Substitutions in a minibinder against a Flavobacteriaceae DUF4835 domain-containing protein

Target sequence: MNIIVSEYSGEFFKATIQVQSSRPIYGSSYSSPIYNFNDKDFTFKYLEFQNLIYNPTQYTSNLISVLAFHVYMVLGLDADSFEQNGGQEYYKQAQTILNYSQQENFKGWKLEDGLQSRFILIDNMLSTTFREYRTVIYDYHRLGLDEMSNDLKKGKDKIASSLRKV

Starting binder, 81 residues: NILKIMLMESFLIDILKDPDLFFDFDDDDDDDDKEIKKALAKLYKKYKKEGPDDGEIFEVIEKDPKVRKLAEKLFKKYGDI

Co-folded model of the target and the binder:
Amino acid sequence: MNIIVSEYSGEFFKATIQVQSSRPIYGSSYSSPIYNFNDKDFTFKYLEFQNLIYNPTQYTSNLISVLAFHVYMVLGLDADSFEQNGGQEYYKQAQTILNYSQQENFKGWKLEDGLQSRFILIDNMLSTTFREYRTVIYDYHRLGLDEMSNDLKKGKDKIASSLRKV
Amino acid sequence: NILKIMLMESFLIDILKDPDLFFDFDDDDDDDDKEIKKALAKLYKKYKKEGPDDGEIFEVIEKDPKVRKLAEKLFKKYGDI
Repeated sequence: MNIIVSEYSGEFFKATIQVQSSRPIYGSSYSSPIYNFNDKDFTFKYLEFQNLIYNPTQYTSNLISVLAFHVYMVLGLDADSFEQNGGQEYYKQAQTILNYSQQENFKGWKLEDGLQSRFILIDNMLSTTFREYRTVIYDYHRLGLDEMSNDLKKGKDKIASSLRKV
Repeated sequence: NILKIMLMESFLIDILKDPDLFFDFDDDDDDDDKEIKKALAKLYKKYKKEGPDDGEIFEVIEKDPKVRKLAEKLFKKYGDI
């Protein structure tokens, strides 16, 4: 997780956060990425020595909301990569964070903030329209990559079929 | 679709770690396969030179339209095997 501050004025910061996380592959020295997100809508207010507290049910700051959102997205994708539908509770918490952060005047939390927004990401992840993506994550990682050390052809075929579902 | 883009990028990164594991280019290469192999070799050199972590490769994929097109080609090609 990398934070790149591009501007600041007084207590307000404009930044980009790059979030990448990987999952180990069974029987391999390699890891596979599970989450790659370049969040360009990372504007926040921060006071020096401010106590940064995460509250799971109510807004405290956009800095905490954005960080916590991405943590729950990573946990959700990691869990999905090991067990079919394993990430559901984590995604629901990311959605809760999004819902209470929408009340604020920071970009990335609403539908109108673009097709690459945090809103679209979590909305699509939990939607019935894209529900097959959840299966694809499990198939690709657990049934595909993890199988390759045991049965290479079976693993490759599973990866191919998972890519066709998307 | 943001979900498909994320998977395409992850797949390219996985291929770059061991391209021969996913593809067998050296038996019956056609012109399209030769172009893909050349692009992968160039990107593999860049990956080794610019750093080993997936975040740095992710940045390369996002900044270079040619690399993004390669990811799309590989995604479609592999789904058809």

The site on this DUF4835 protein has a helical side and a strand side. The binder's helix 1 lies between them, reaching target L121, M125, Y133, Y140 and L163 on the helices and S32, P33 and Y35 on a strand. The loop after it covers target L145, M148 and L152. Binder helix 3 meets polar strand residues such as target N36, while helix 4 rests on the target stretch from K156 to V166.

All structures and binding outcomes here are computed, and none is measured. Each step is a change to the running best, which begins as the starting binder.

1. With F75N and I81V, the binder is predicted to be a much weaker hit than the running best. Binder F75, in helix 4, packs against target L163 and V166, whereas N75 finds no stable partner. In the binder's tail, I81 grazes target A160 and V81 grazes L163. Putting a small polar amide in place of a ring on a hydrophobic patch is the likelier cause, but the two effects are not separated. Neither substitution is kept.

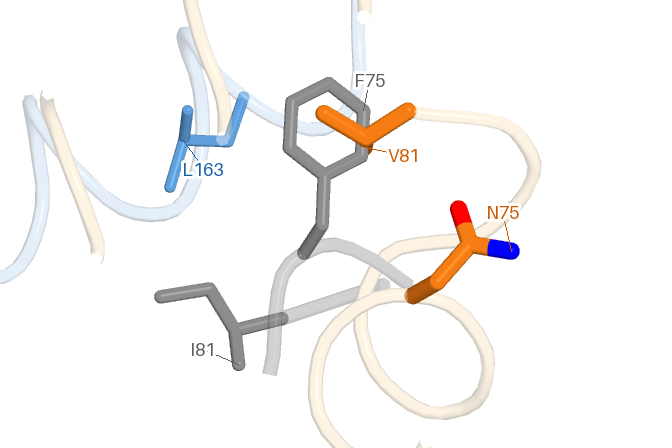
F75N and I81V near target L163, with the old binder overlaid on the new pose, old side chains in gray, new ones in orange and target residues in blue. In every panel, a dashed line is a polar contact in that particular model; only those that persist from model to model count as bonds in the text.

2. Set against the running best, the F75R variant shows inferior predicted binding. Like asparagine, arginine fails to replace the ring's contacts with target L163 and V166. It is long enough to offer some nonpolar surface, but its charged tip prefers water. Both replacements suggest that this patch needs a hydrophobic partner, and F75 stays.

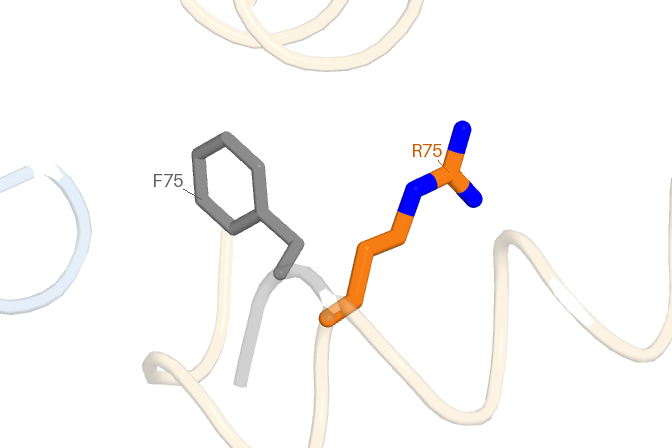
F75R with the old binder overlaid on the new pose, and no target residue near enough to draw.

3. The modelled outcome of F58Y is no real change in binding. Binder F58, in helix 3, lies against target N36. Tyrosine keeps that contact and also reaches target Q20, while binder D54 loses its hydrogen bond to target S22. This polar strand surface seems to accept either ring, with no net reward for the hydroxyl. The running best keeps F58.

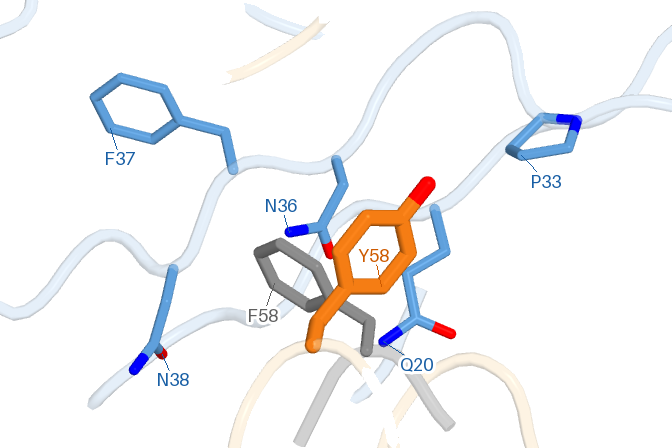
F58Y beside target Q20, P33, N36, F37 and N38.

4. For binding to the target, I13V is predicted to be beneficial. Binder residue 13, in helix 1, sits on target P33 both before and after. The only other contact change is the loss of the hydrogen bond from binder D54 to target S22, so the contacts do not explain the gain. Valine is one carbon smaller and may simply fit more easily against the proline ring. This variant becomes the running best.

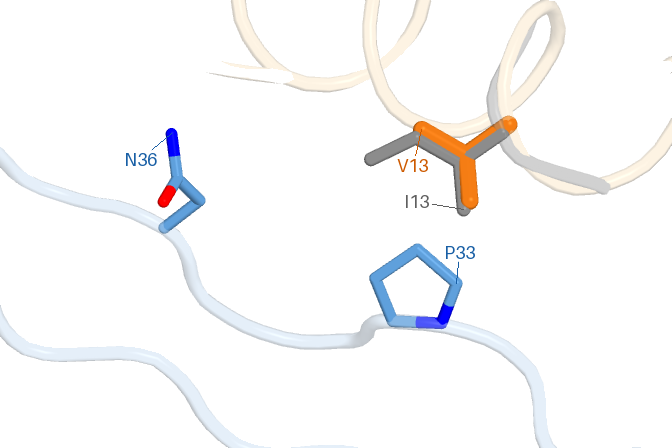
I13V next to target P33 and N36.

5. The expected affinity with L21S and D54N trails that of the running best. Binder L21, in the loop after helix 1, covers target M148 and L152, but the short, polar serine only skims them and K156. In helix 3, binder D54 lightly brushes target Q20, S22 and P33, and N54 has no lasting contact. New hydrogen bonds appear elsewhere, including one from binder S10 to the backbone of target P33, yet they evidently do not compensate. Both substitutions are dropped.

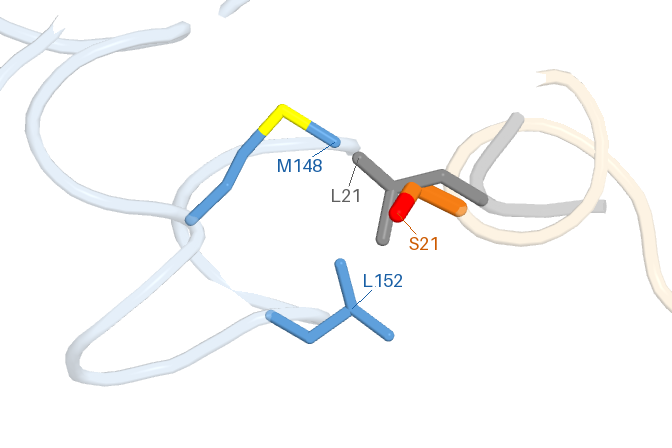
L21S facing target M148 and L152.

6. A binder carrying D24E and G79K is modelled as a stronger hit than the running best. Binder G79, in helix 4, offers only a backbone hydrogen bond to target R164. K79 retains it, packs against target L163 and R164, and hydrogen bonds to the backbone of V166. That suits lysine, which has a nonpolar stem and a hydrogen-donating tip. In the binder loop, D24 has no regular partner and E24 just reaches target K156. The contacts point toward K79, though neither substitution is tested alone. Both join I13V in the running best.

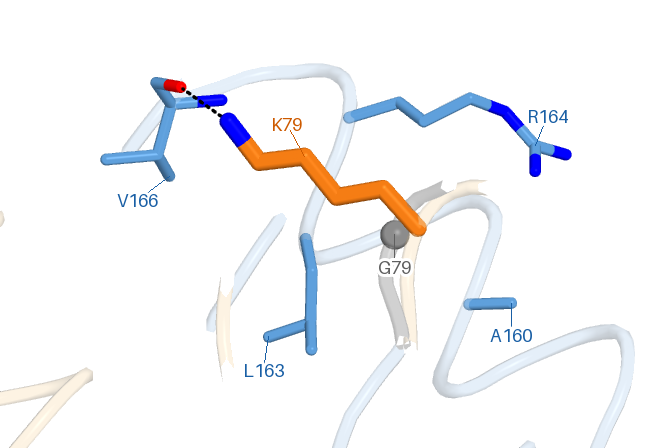
G79K with target A160, L163, R164 and V166.

7. Compared with the running best, the I2W variant has far inferior computed binding. Binder I2, at the start of helix 1, fits against target Q116 and L121. Tryptophan keeps L121 but trades Q116 for Y35 and M125. Nearby, binder L3 loses target N124 and binder M6 loses L121, which suggests that the bulky indole disturbs how this end of the helix sits. I2 is retained.

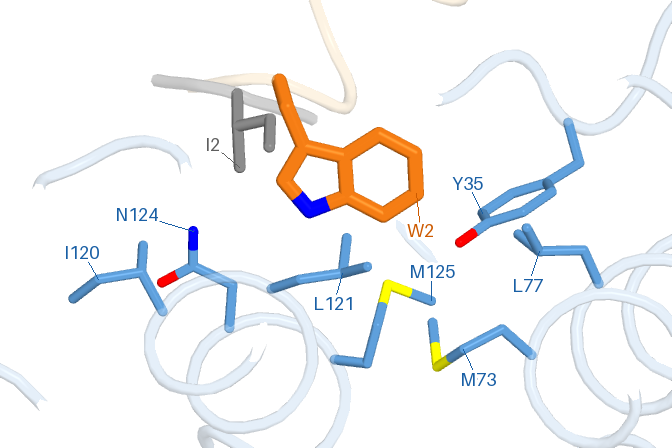
I2W among target Y35, M73, L77, I120, L121, N124 and M125.

8. The predicted outcome of L7I with D26E is a large loss of binding. Binder L7, in helix 1, packs on target L163 and V166. Isoleucine keeps V166 but leaves L163 for Y133 and V136, and binder Y78 also loses L163. Loop residue 26 of the binder stays clear of the target as either aspartate or glutamate. Position 7 is therefore the main suspect, although this pair cannot establish that. Neither is carried forward.

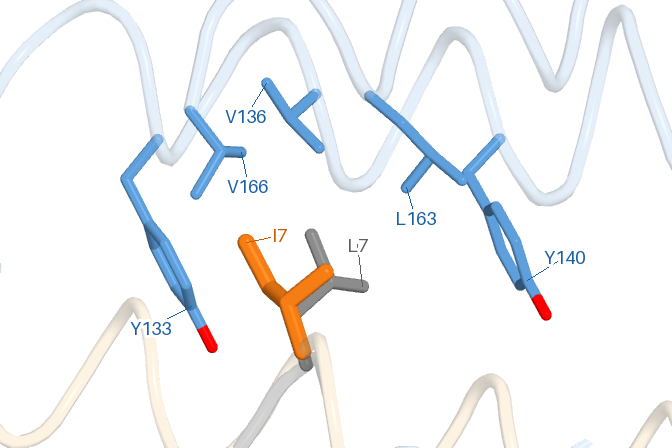
L7I surrounded by target Y133, V136, Y140, L163 and V166.

9. Together, E59D and Y78V are predicted to be strongly detrimental. Binder Y78, in helix 4, spreads across target K156, I159, A160 and L163, while valine reaches only A160. Binder E59, in helix 3, hydrogen bonds to target Q18, which the shorter aspartate hardly touches. Both substitutions remove reach, one on each side of the site, and either could contribute to the loss. The running best is unchanged.

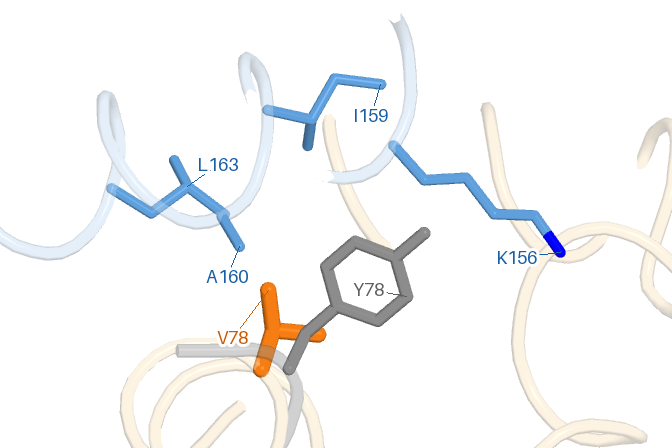
Y78V opposite target K156, I159, A160 and L163.

10. The computed affinity with I2W and L21S falls far short of the running best. Binder W2 contacts target Y35 and L121 and gives up Q116, and binder L3 again loses target N124. S21 leaves target M148 and L152 mostly uncovered. I2W alone already causes a large loss, and a smaller residue in the distant loop does not rescue it. The pair is discarded.

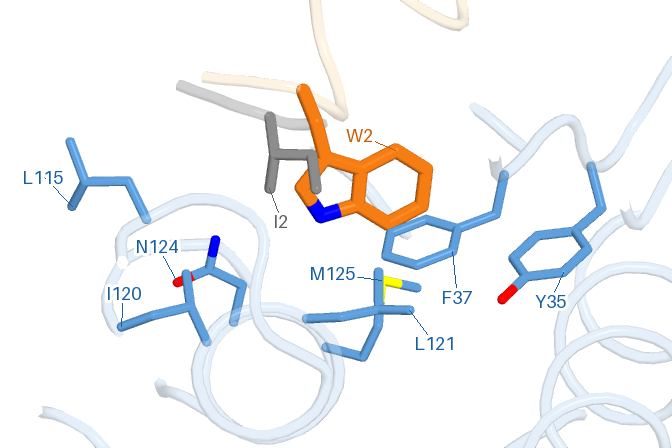
I2W near target Y35, F37, L115, I120, L121, N124 and M125.

11. With L7I and L21S, the binder is expected to be a much weaker hit than the running best. Binder I7 again shifts from target L163 toward Y133 and V136, and S21 makes only glancing contact with the patch that leucine covers. Binder E24 now forms a salt bridge with target K156, but an exposed charge pair is probably poor compensation for disturbed hydrophobic packing. Both leucines stay.

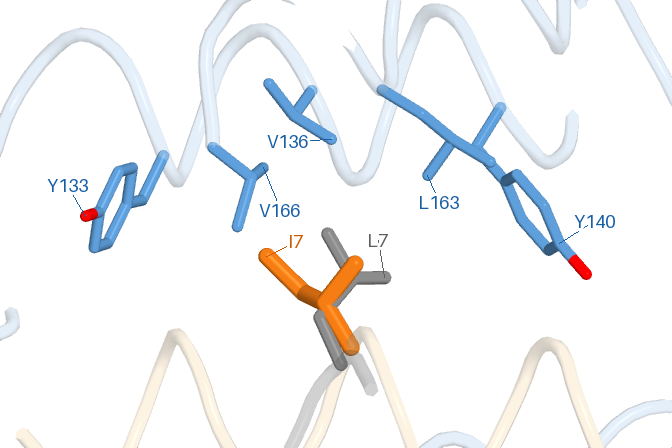
L7I alongside target Y133, V136, Y140, L163 and V166.

12. Set against the running best, L21S on its own gives inferior modelled binding. Binder S21 again barely reaches target M148, L152 and K156. Binder F22 picks up target I159 and binder S10 bonds to the backbone of target P33, without making up the difference. This isolates a cost at position 21, most likely because methionine and leucine on the target need nonpolar cover that serine cannot give. L21 is kept.

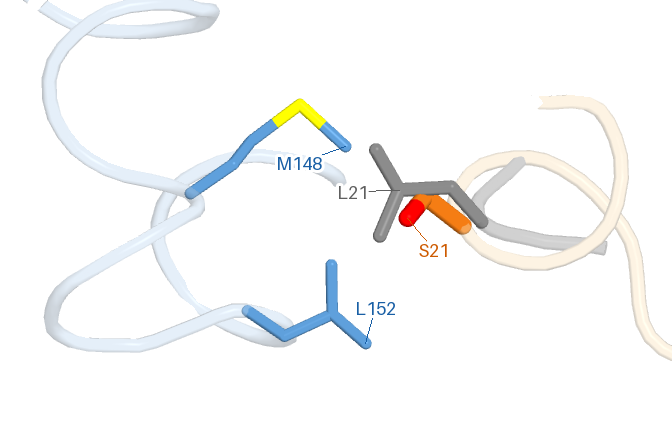
L21S across from target M148 and L152.

13. The computed outcome of I2W with D54N is a large loss of binding. Binder W2 trades target Q116 for Y35, F37 and L77 while keeping L121, and binder L3 loses target N124 and F130. Binder N54 here hydrogen bonds to target S22 and packs on P33, where D54 only brushes them. Every W2 variant fares badly and costs L3 its contact with N124, so the indole's wider reach seems to come at its neighbor's expense. Neither substitution is adopted.

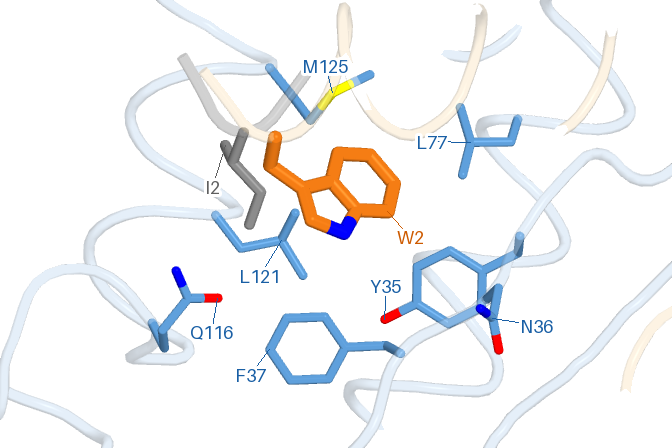
I2W with target Y35, N36, F37, L77, Q116, L121 and M125.

14. Taken alone, D54N is predicted to be detrimental. The light contacts of binder D54 with target Q20, S22 and P33 disappear, as does the packing of binder M6 on target L121. Those changes explain little, since D54 is hardly engaged to begin with. The negative charge may matter, or aspartate may help stabilize binder helix 3, but both ideas are conjecture. D54 stays.

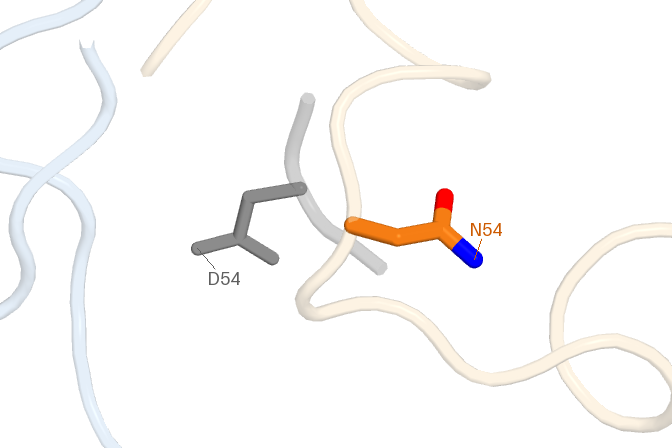
D54N with the old binder overlaid on the new pose, and no target residue within drawing range.

15. The predicted affinity with L7I alone lags far behind the running best. As in steps 8 and 11, binder I7 contacts target Y133, V136 and V166 but not L163, so this substitution is enough for a large loss. Isoleucine matches leucine in size but branches closer to the backbone, which changes its shape and makes it less comfortable in a helix. The pocket appears to select for shape as well as hydrophobicity, and L7 stays.

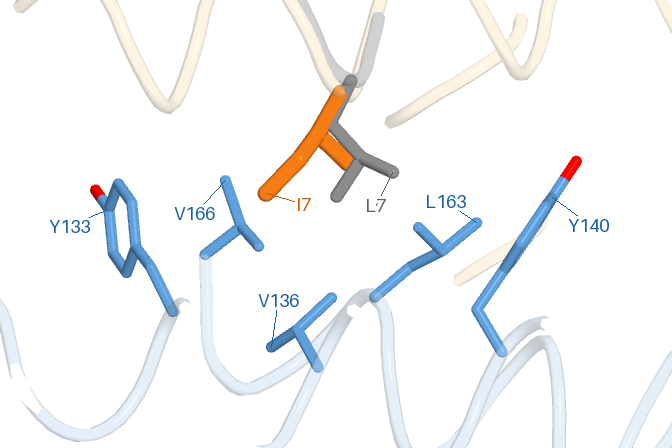
L7I in the pocket formed by target Y133, V136, Y140, L163 and V166.

The best design overall is the one from step 6, carrying I13V, D24E and G79K. It is predicted to bind far better than the starting binder, and its interface is modelled with confidence.

Final sequence: NILKIMLMESFLVDILKDPDLFFEFDDDDDDDDKEIKKALAKLYKKYKKEGPDDGEIFEVIEKDPKVRKLAEKLFKKYKDI

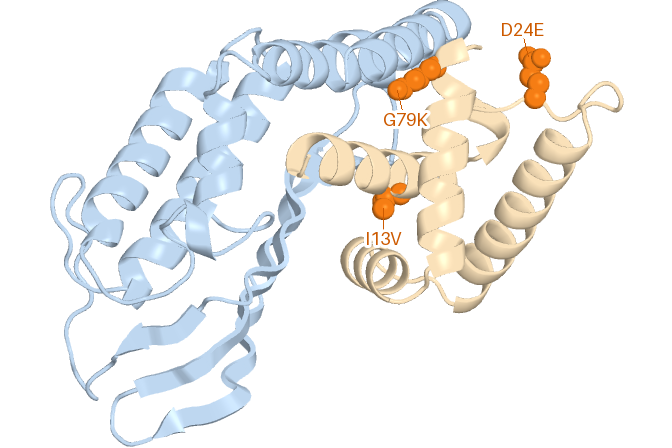
The whole final complex, with the target in pale blue, the binder in pale orange, and the side chains changed by I13V, D24E and G79K as orange spheres.

For this target, the predictions favor well-fitted hydrophobic side chains on the helical side. That means a compact isoleucine at binder position 2 against target L121, leucine at 7 and phenylalanine at 75 against target L163 and V166, and leucine at 21 over target M148 and L152. Tyrosine at 78 and lysine at 79 also appear to suit the helix around target L163, although each was varied only as part of a pair.

On the strand side, the predictions favor valine at binder position 13 against target P33 and aspartate at 54, and they accept either phenylalanine or tyrosine at 58. Binder E59 reaches target Q18, and binder D14 hydrogen bonds to target S32 and Y140, but their separate contributions are untested.

The models argue against tryptophan at binder position 2, isoleucine at 7, polar or charged residues at 75, serine at 21, asparagine at 54, and shortening 59 and 78 together. Extra contacts are no guarantee of better predicted binding when they displace the packing already there.